# A nanobody against a DUF1902 protein

The target was a DUF1902 domain-containing protein from Desulfobulbales, and the sequence used may represent only one domain of it.

Target sequence: MTELLIIKAKEGYYRFTDDGYLPCEMNKGSVFPLEQVDKAKRLCAALQQDGIADAALIKLTIIEEPYVER

The site had two parts. On one side, strands bearing R15, F16, T17, Y21 and L22 flanked an acidic loop of D18, D19 and G20. On the other, a helix ran from the basic K39 and R42, past the nonpolar L43, A46 and L47, to Q49 and D50.

The binder was a nanobody, numbered here sequentially rather than by an antibody scheme.

Starting sequence: AVQLQASGGGFVQPGGSLRLSCAASGFTSGSFRTGWFRQAPGKEREFVSSISLLGDSINYADSVKGRFTISRDNSKNTVYLQMNSLRAEDTATYYCAKYKLSDGTSSWAYWGQGTQVTVSS

Structure prediction before any mutation:
């Protein structure tokens, strides 16, 4: 079981670089380990300041299981 | 739209110091990096320095390393350029800009009006 943080708003998710951000679908969104929560909070606040007022931190819980075809 | 306001220029002696400010307002839609550029009369605009939103990625042109320091105060949405040990060749109009990240071509897309720095005896 793996827990990660991702940033989400109504219109989707966000990918971040040192230079900025791009909106994207969940599978391309930037994720942060829980130990980087302070960094994730600062990026979320920056999105809100840039007009994405509903941007929020979301905790992802990932459970791995063997893939079995029918 | 984003508006960028550069200020803090002036007349200064060689060896002196100035601090420039770039205040941003409005929305950029994908821009976190802020930079400083300068242009002297008869020369092309040149990169001076840039800083990421978190302040953990900083670049300087070789000609200013060790003399100029870029910093930011996110509570004021403002980026600073501390210019020390100024020389006559630093005389230029200084512009702040914000970098626009794009899936295709990324560029310095948002520009402020300049502030004049004159270094002379």
């Amino acid at each position: 079981m793996t827990e990660l943080l991702i940033i989400k708003a109504k219109e989707g998710y966000y990918r971040f670089t040192d230079d900025g951000y791009l909106p994207c679908e969940m599978n391309k969104g930037s994720v942060f380990p829980l130990e980087q929560v302070d960094k994730a909070k600062r990026l979320c606040a920056a999105l809100q300041q840039d007009g994405i007022a509903d941007a929020a931190l979301i905790k992802l819980t990932i459970i791995e299981e063997p893939y079995v075809e029918r | 739209a984003v508006q960028l306001q550069a200020s803090g220029g002036g007349f200064v002696q060689p060896g002196g110091s100035l601090r420039l400010s770039c205040a941003a307002s409005g929305f950029t839609s994908g821009s976190f990096r802020t930079g400083w550029f300068r242009q002297a009369p008869g020369k092309e605009r040149e990169f001076v320095s840039s800083i990421s939103l978190l302040g953990d990625s900083i670049n300087y042109a070789d000609s200013v390393k060790g003399r100029f320091t870029i910093s930011r105060d996110n509570s004021k949405n403002t980026v600073y350029l501390q210019m020390n040990s100024l020389r006559a060749e630093d005389t230029a109009t200084y512009y702040c800009a914000k970098y626009k990240l794009s899936d295709g071509t990324s560029s310095w897309a948002y520009w402020g009006q300049g502030t004049q720095v004159t270094v002379s005896s």

All structures and all effects on binding came from computation, not from experiment. Each design was made from the running best and compared with it.

## The binder's CDR1 and CDR2 loops

The first design combined S31R and R33H in CDR1. The starting nanobody could not be placed reliably on the target, so neither original residue had known partners. The pair came out behind in the prediction and was dropped. It effectively moved a positive charge two places along the loop, but with the placement still uncertain, no contact could explain the loss.

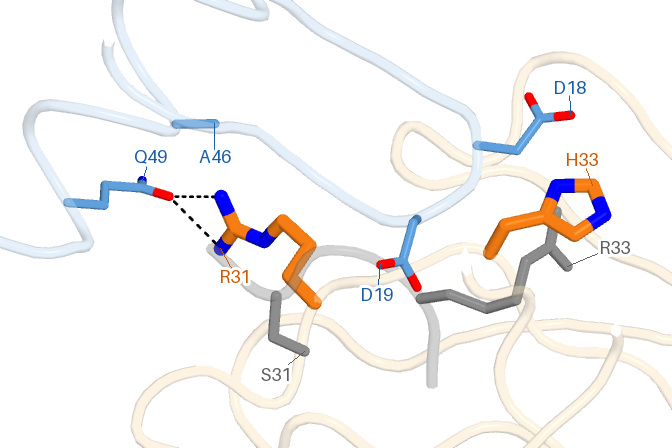
Binder changes S31R and R33H with target D18, D19, A46 and Q49, showing old side chains in gray, new ones in orange and target residues in blue. The close-ups each come from a single predicted structure, whose polar contacts are dashed; some don't hold up in repeat predictions, and the text doesn't count them.

Next, F27Y added a hydroxyl to a CDR1 ring, and G30L gave a flexible glycine a branched side chain. The old contacts were again unknown. This design ranked about level with the start, which remained the running best. It too lacked a dependable position on the target, so the tie said little about either residue.

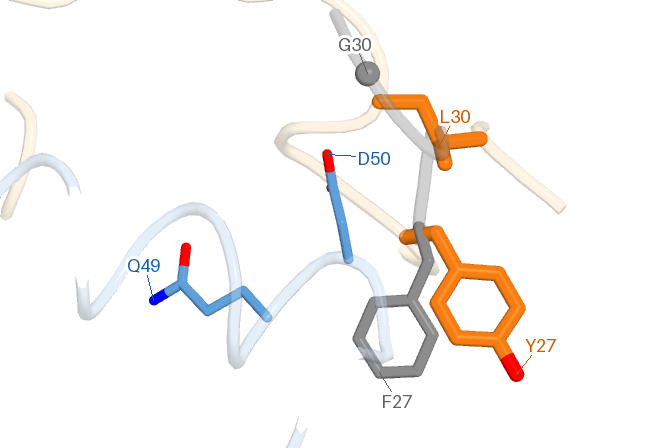
F27Y and G30L with target Q49 and D50, the old binder overlaid on the new pose.

The third design paired F27L in CDR1 with L54E in CDR2, shrinking one hydrophobic residue and making another acidic. Neither had assignable contacts beforehand. The changes were predicted to impair binding and were not kept. No trustworthy complex emerged to show which was responsible.

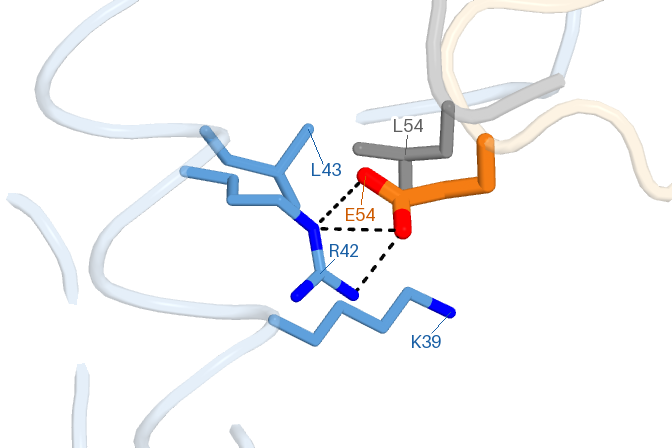
L54E with target K39, R42 and L43.

F32W then enlarged an aromatic residue in CDR1, while S52N put an amide in CDR2, both at positions with no established partners. The design ranked better and became the running best. A defined complex now appeared, in which binder W32 lay against target F16, G20 and Y21 on one side and L43, A46 and L47 on the other. Its backbone also hydrogen-bonded to that of target D19, whereas binder N52 only grazed target D18. The broad indole plausibly helped by spanning both parts of the site, although the two changes were never tested separately.

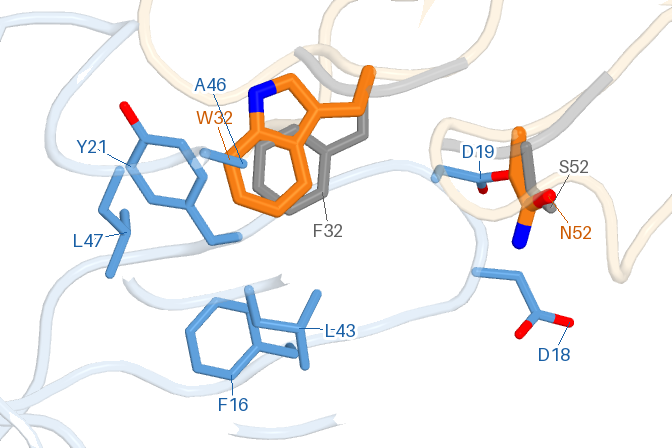
F32W and S52N with target F16, D18, D19, Y21, L43, A46 and L47.

## Along the target's strand edge and helix

The fifth design carried G30P in CDR1 and Y99R in CDR3. Binder G30 had used its backbone to hydrogen-bond with target Y21 and D50, and Y99 had rested against target D19. The result ranked worse, leaving the running best in place. The complex was no longer well defined. Proline lacks a backbone NH and restricts the chain, which may have disrupted the pairing with Y21, but the arginine could also have contributed.

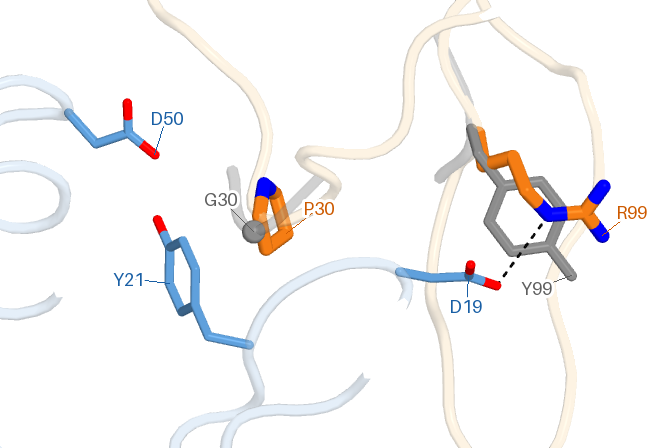
G30P and Y99R with target D19, Y21 and D50.

L54Y was tried alone, replacing a CDR2 leucine that lay against K39, R42 and L43 on the target helix. It was predicted to impair binding and was discarded. No new contacts could be trusted. Lysine and arginine have long hydrocarbon stems that can form a nonpolar surface beside a leucine, and a longer, rigid tyrosine probably fitted that surface less well.

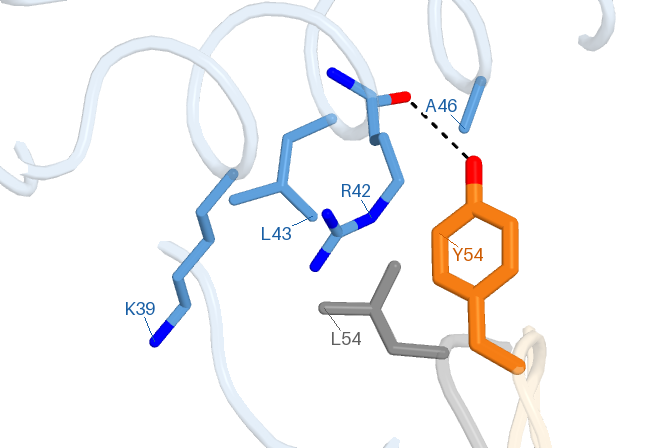
L54Y with target K39, R42, L43 and A46.

In CDR1, F27Y was next combined with W32N. Binder F27 had touched target D50 and G51, while W32 had occupied the hydrophobic patch between strands and helix. This design fell behind the running best and was set aside. Its placement became uncertain. Loss of the indole seemed the likelier cause, since a small, polar asparagine could cover little of that patch, though the effect of F27Y was not isolated.

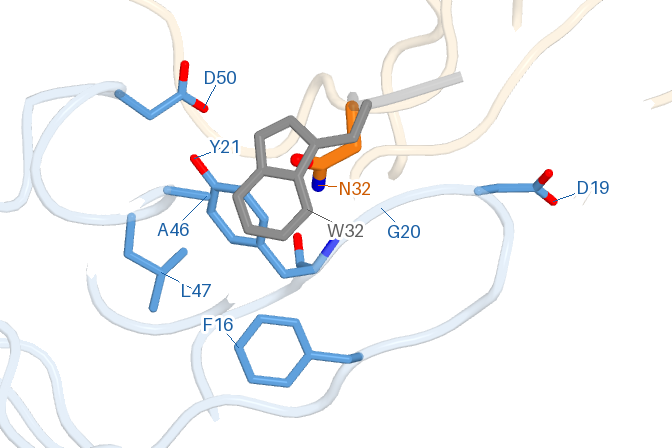
W32N with target F16, D19, G20, Y21, A46, L47 and D50.

## Around the target's acidic loop

The eighth design joined R33Y in CDR1 to L54Y. Binder R33 had held target D19 through a salt bridge, packing and a backbone hydrogen bond, and L54 had leaned on the helix. The combination ranked far worse and was not carried forward. It gave no reliable complex. Because L54Y alone had cost less on the same parent, R33Y appeared to add a penalty, probably by removing a positive charge from beside the acidic loop.

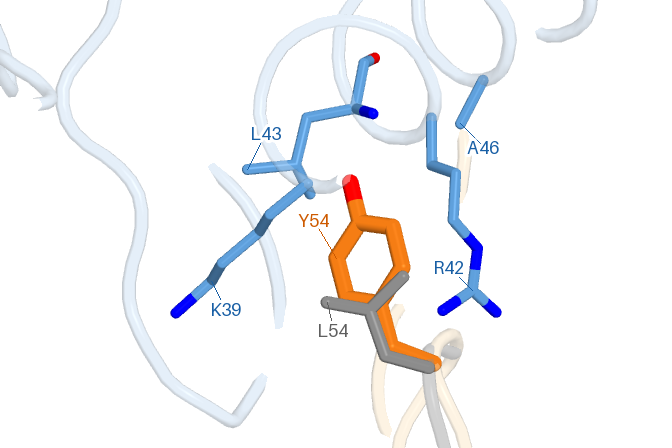
L54Y with target K39, R42, L43 and A46, the variant superimposed on the earlier design's pose.

Y99P replaced the CDR3 tyrosine that rested on target D19. It came out far ahead in the prediction and became the running best. P99 still touched D19, and the contacts shifted elsewhere. Binder R33 gained a salt bridge to target D18, while binder L101 settled against D19 and S106 hydrogen-bonded to it. Binder F27 left target D50 and G51, and G30 lost a hydrogen bond to Y21 while keeping their backbone pairing. Proline may have shaped CDR3, or freed space, so that its neighbors could close around the acidic loop.

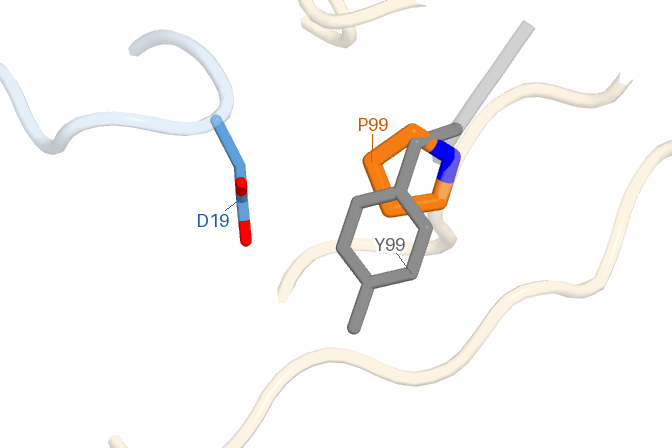
Y99P with target D19.

## The hydrophobic patch and its rim

The tenth design introduced W32L and, in CDR2, L53M. By then binder W32 both covered the hydrophobic patch and hydrogen-bonded to target D50, whereas L53 only brushed target L43 and A46. Predicted binding was greatly impaired, and both changes were dropped. L32 reached just G20 and Y21, although M53 met F16, Y21 and L43. Binder G30 and S31 gained hydrogen bonds to target D50, but G30 lost its backbone pairing with Y21, and binder D103 lost a salt bridge to target R15. Two aliphatic side chains apparently could not stand in for one broad ring system.

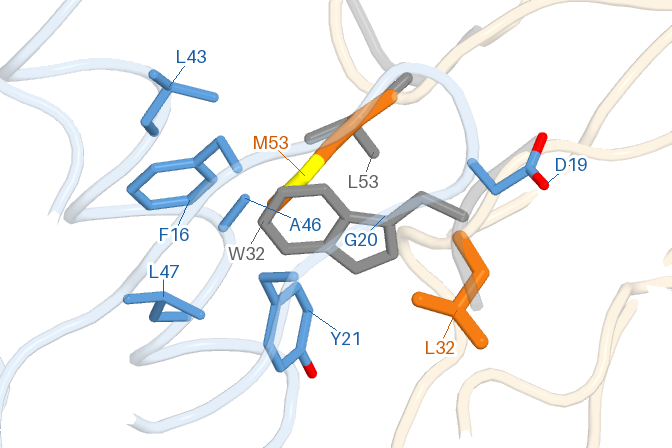
W32L and L53M with target F16, D19, G20, Y21, L43, A46 and L47.

L53W, on its own, put the largest side chain where leucine had skimmed target L43 and A46. It ranked far worse, so the leucine stayed. The nanobody could no longer be placed with confidence. A light contact need not mean spare room, and the indole may have crowded the helix or the binder's own loops.

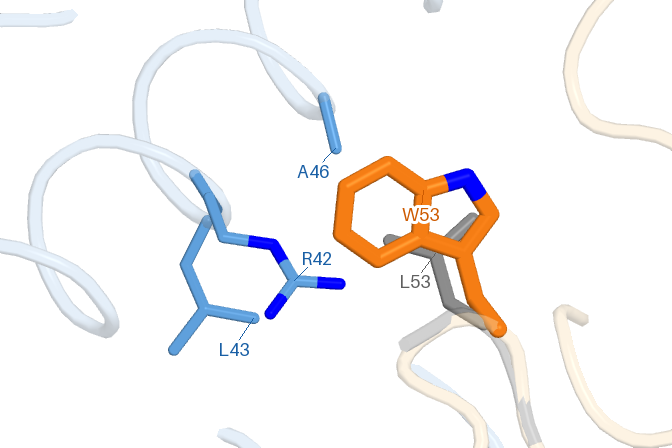
L53W with target R42, L43 and A46.

G30E and L53F followed, changing the glycine paired with the backbone of target Y21 and the same leucine beside the helix. The prediction put this design far behind, and the running best stood. Its contacts could not be assigned. A ring at position 53 may again have been too bulky, or glutamate may have disfavored a backbone shape open to glycine.

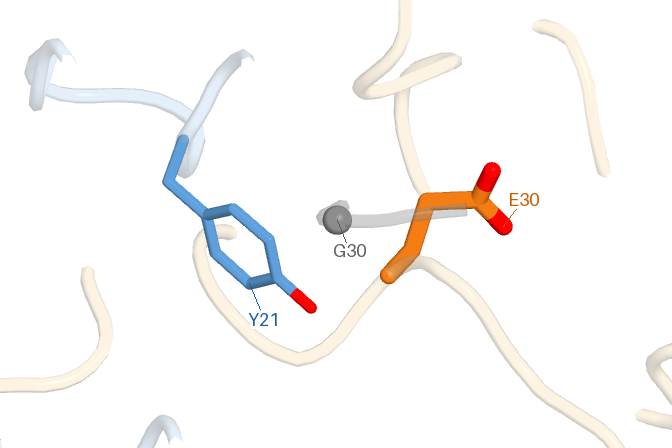
G30E with target Y21, the variant superimposed on the earlier design's pose.

The thirteenth design combined W32F, a return to the starting residue, with P99M. Binder W32 had spanned the patch and bonded to target D50, and P99 had sat against D19. The design ranked far worse and was discarded. No dependable complex remained. Phenylalanine offers less surface and no ring NH, and methionine lacks proline's backbone constraint, so either change could have been responsible.

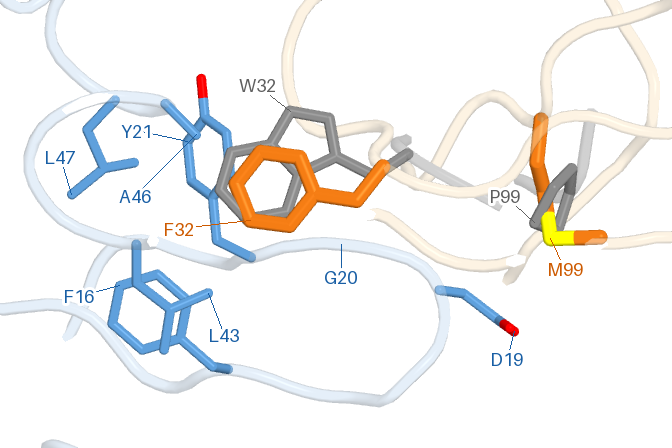
W32F and P99M with target F16, D19, G20, Y21, L43, A46 and L47.

## CDR3 and the flanks of the site

S102T added a methyl group to a CDR3 serine in glancing contact with target R15 and L22. Predicted binding was essentially unchanged, and the serine was retained. T102 merely grazed L22, which suggested a peripheral position where so small a difference mattered little.

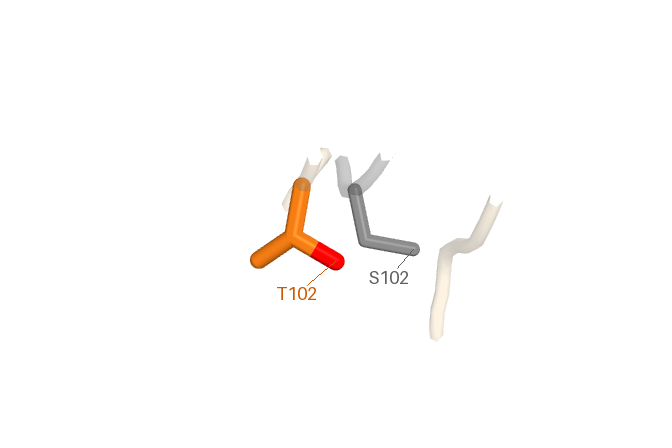
S102T, with no target residue near enough to be drawn.

L101V and D103E altered the residues on either side. Binder L101 had lain along target D19, G20, Y21 and L22, and D103 had formed the salt bridge with target R15. Together the changes were predicted to improve binding, and the design became the running best. V101 kept D19, G20 and L22 but lost Y21, while E103 gave up the salt bridge and rested against L22. These contacts did not readily explain the gain. Exposed salt bridges often contribute little, and CDR3 may have fitted more comfortably, but neither change could be credited alone.

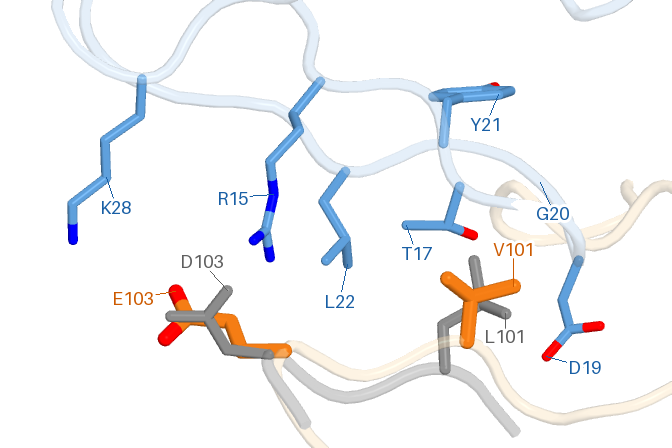
L101V and D103E with target R15, T17, D19, G20, Y21, L22 and K28.

Another design paired L54Q in CDR2 with S106M in CDR3. Binder L54 had pressed against target K39, R42 and L43, with a hydrogen bond from its backbone to R42, and S106 had hydrogen-bonded to target D19. The pair came out far behind in the prediction and was not kept. The nanobody adopted a different pose, with Q54 just reaching target Y21 and M106 just reaching A46 and Q49. Removing a nonpolar contact on the helix and a hydroxyl at the acidic loop may have undermined the earlier arrangement from both sides.

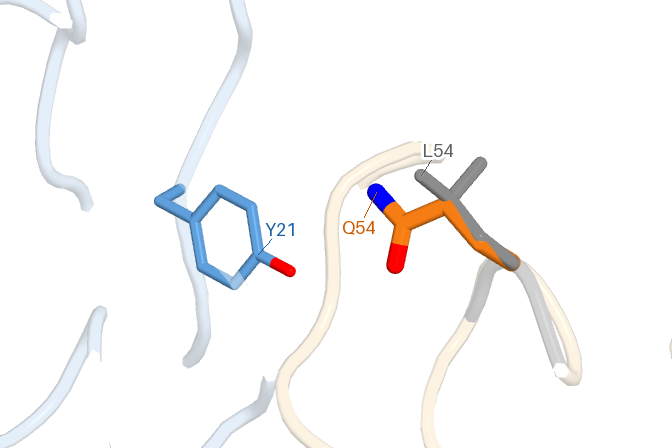
L54Q with target Y21, the old binder overlaid on the new pose.

## The whole interface

The best design overall was the fifteenth, carrying F32W, S52N, Y99P, L101V and D103E. It ranked far better than the start, although its modelled interface was only moderately confident.

Final sequence: AVQLQASGGGFVQPGGSLRLSCAASGFTSGSWRTGWFRQAPGKEREFVSSINLLGDSINYADSVKGRFTISRDNSKNTVYLQMNSLRAEDTATYYCAKPKVSEGTSSWAYWGQGTQVTVSS

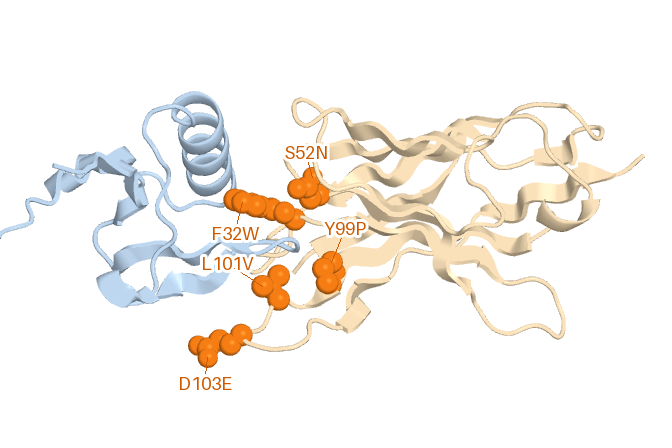
The final complex, with the target in pale blue, the binder in pale orange and side chains that differ from the start as orange spheres.

The predictions favored a tryptophan at binder position 32, bridging the target's strands and helix and hydrogen-bonding to D50. At target D18 and D19 they favored a positively charged R33, supported by the small hydroxyl side chains of S57 and S106 and by proline at 99, the only change shown to help on its own. An aliphatic L54 suited the helix at K39, R42 and L43. Binder G30 paired with the backbone of target Y21, T28 hydrogen-bonded to target D50, and V101 and E103 lay against target L22, with no salt bridge to R15 required.

The predictions argued most directly against tryptophan at binder position 53 and tyrosine at 54. On the weaker evidence of paired changes, they also disfavored shrinking W32, making position 54 polar, removing the charge of R33, and replacing G30, P99 or S106 once the interface had formed.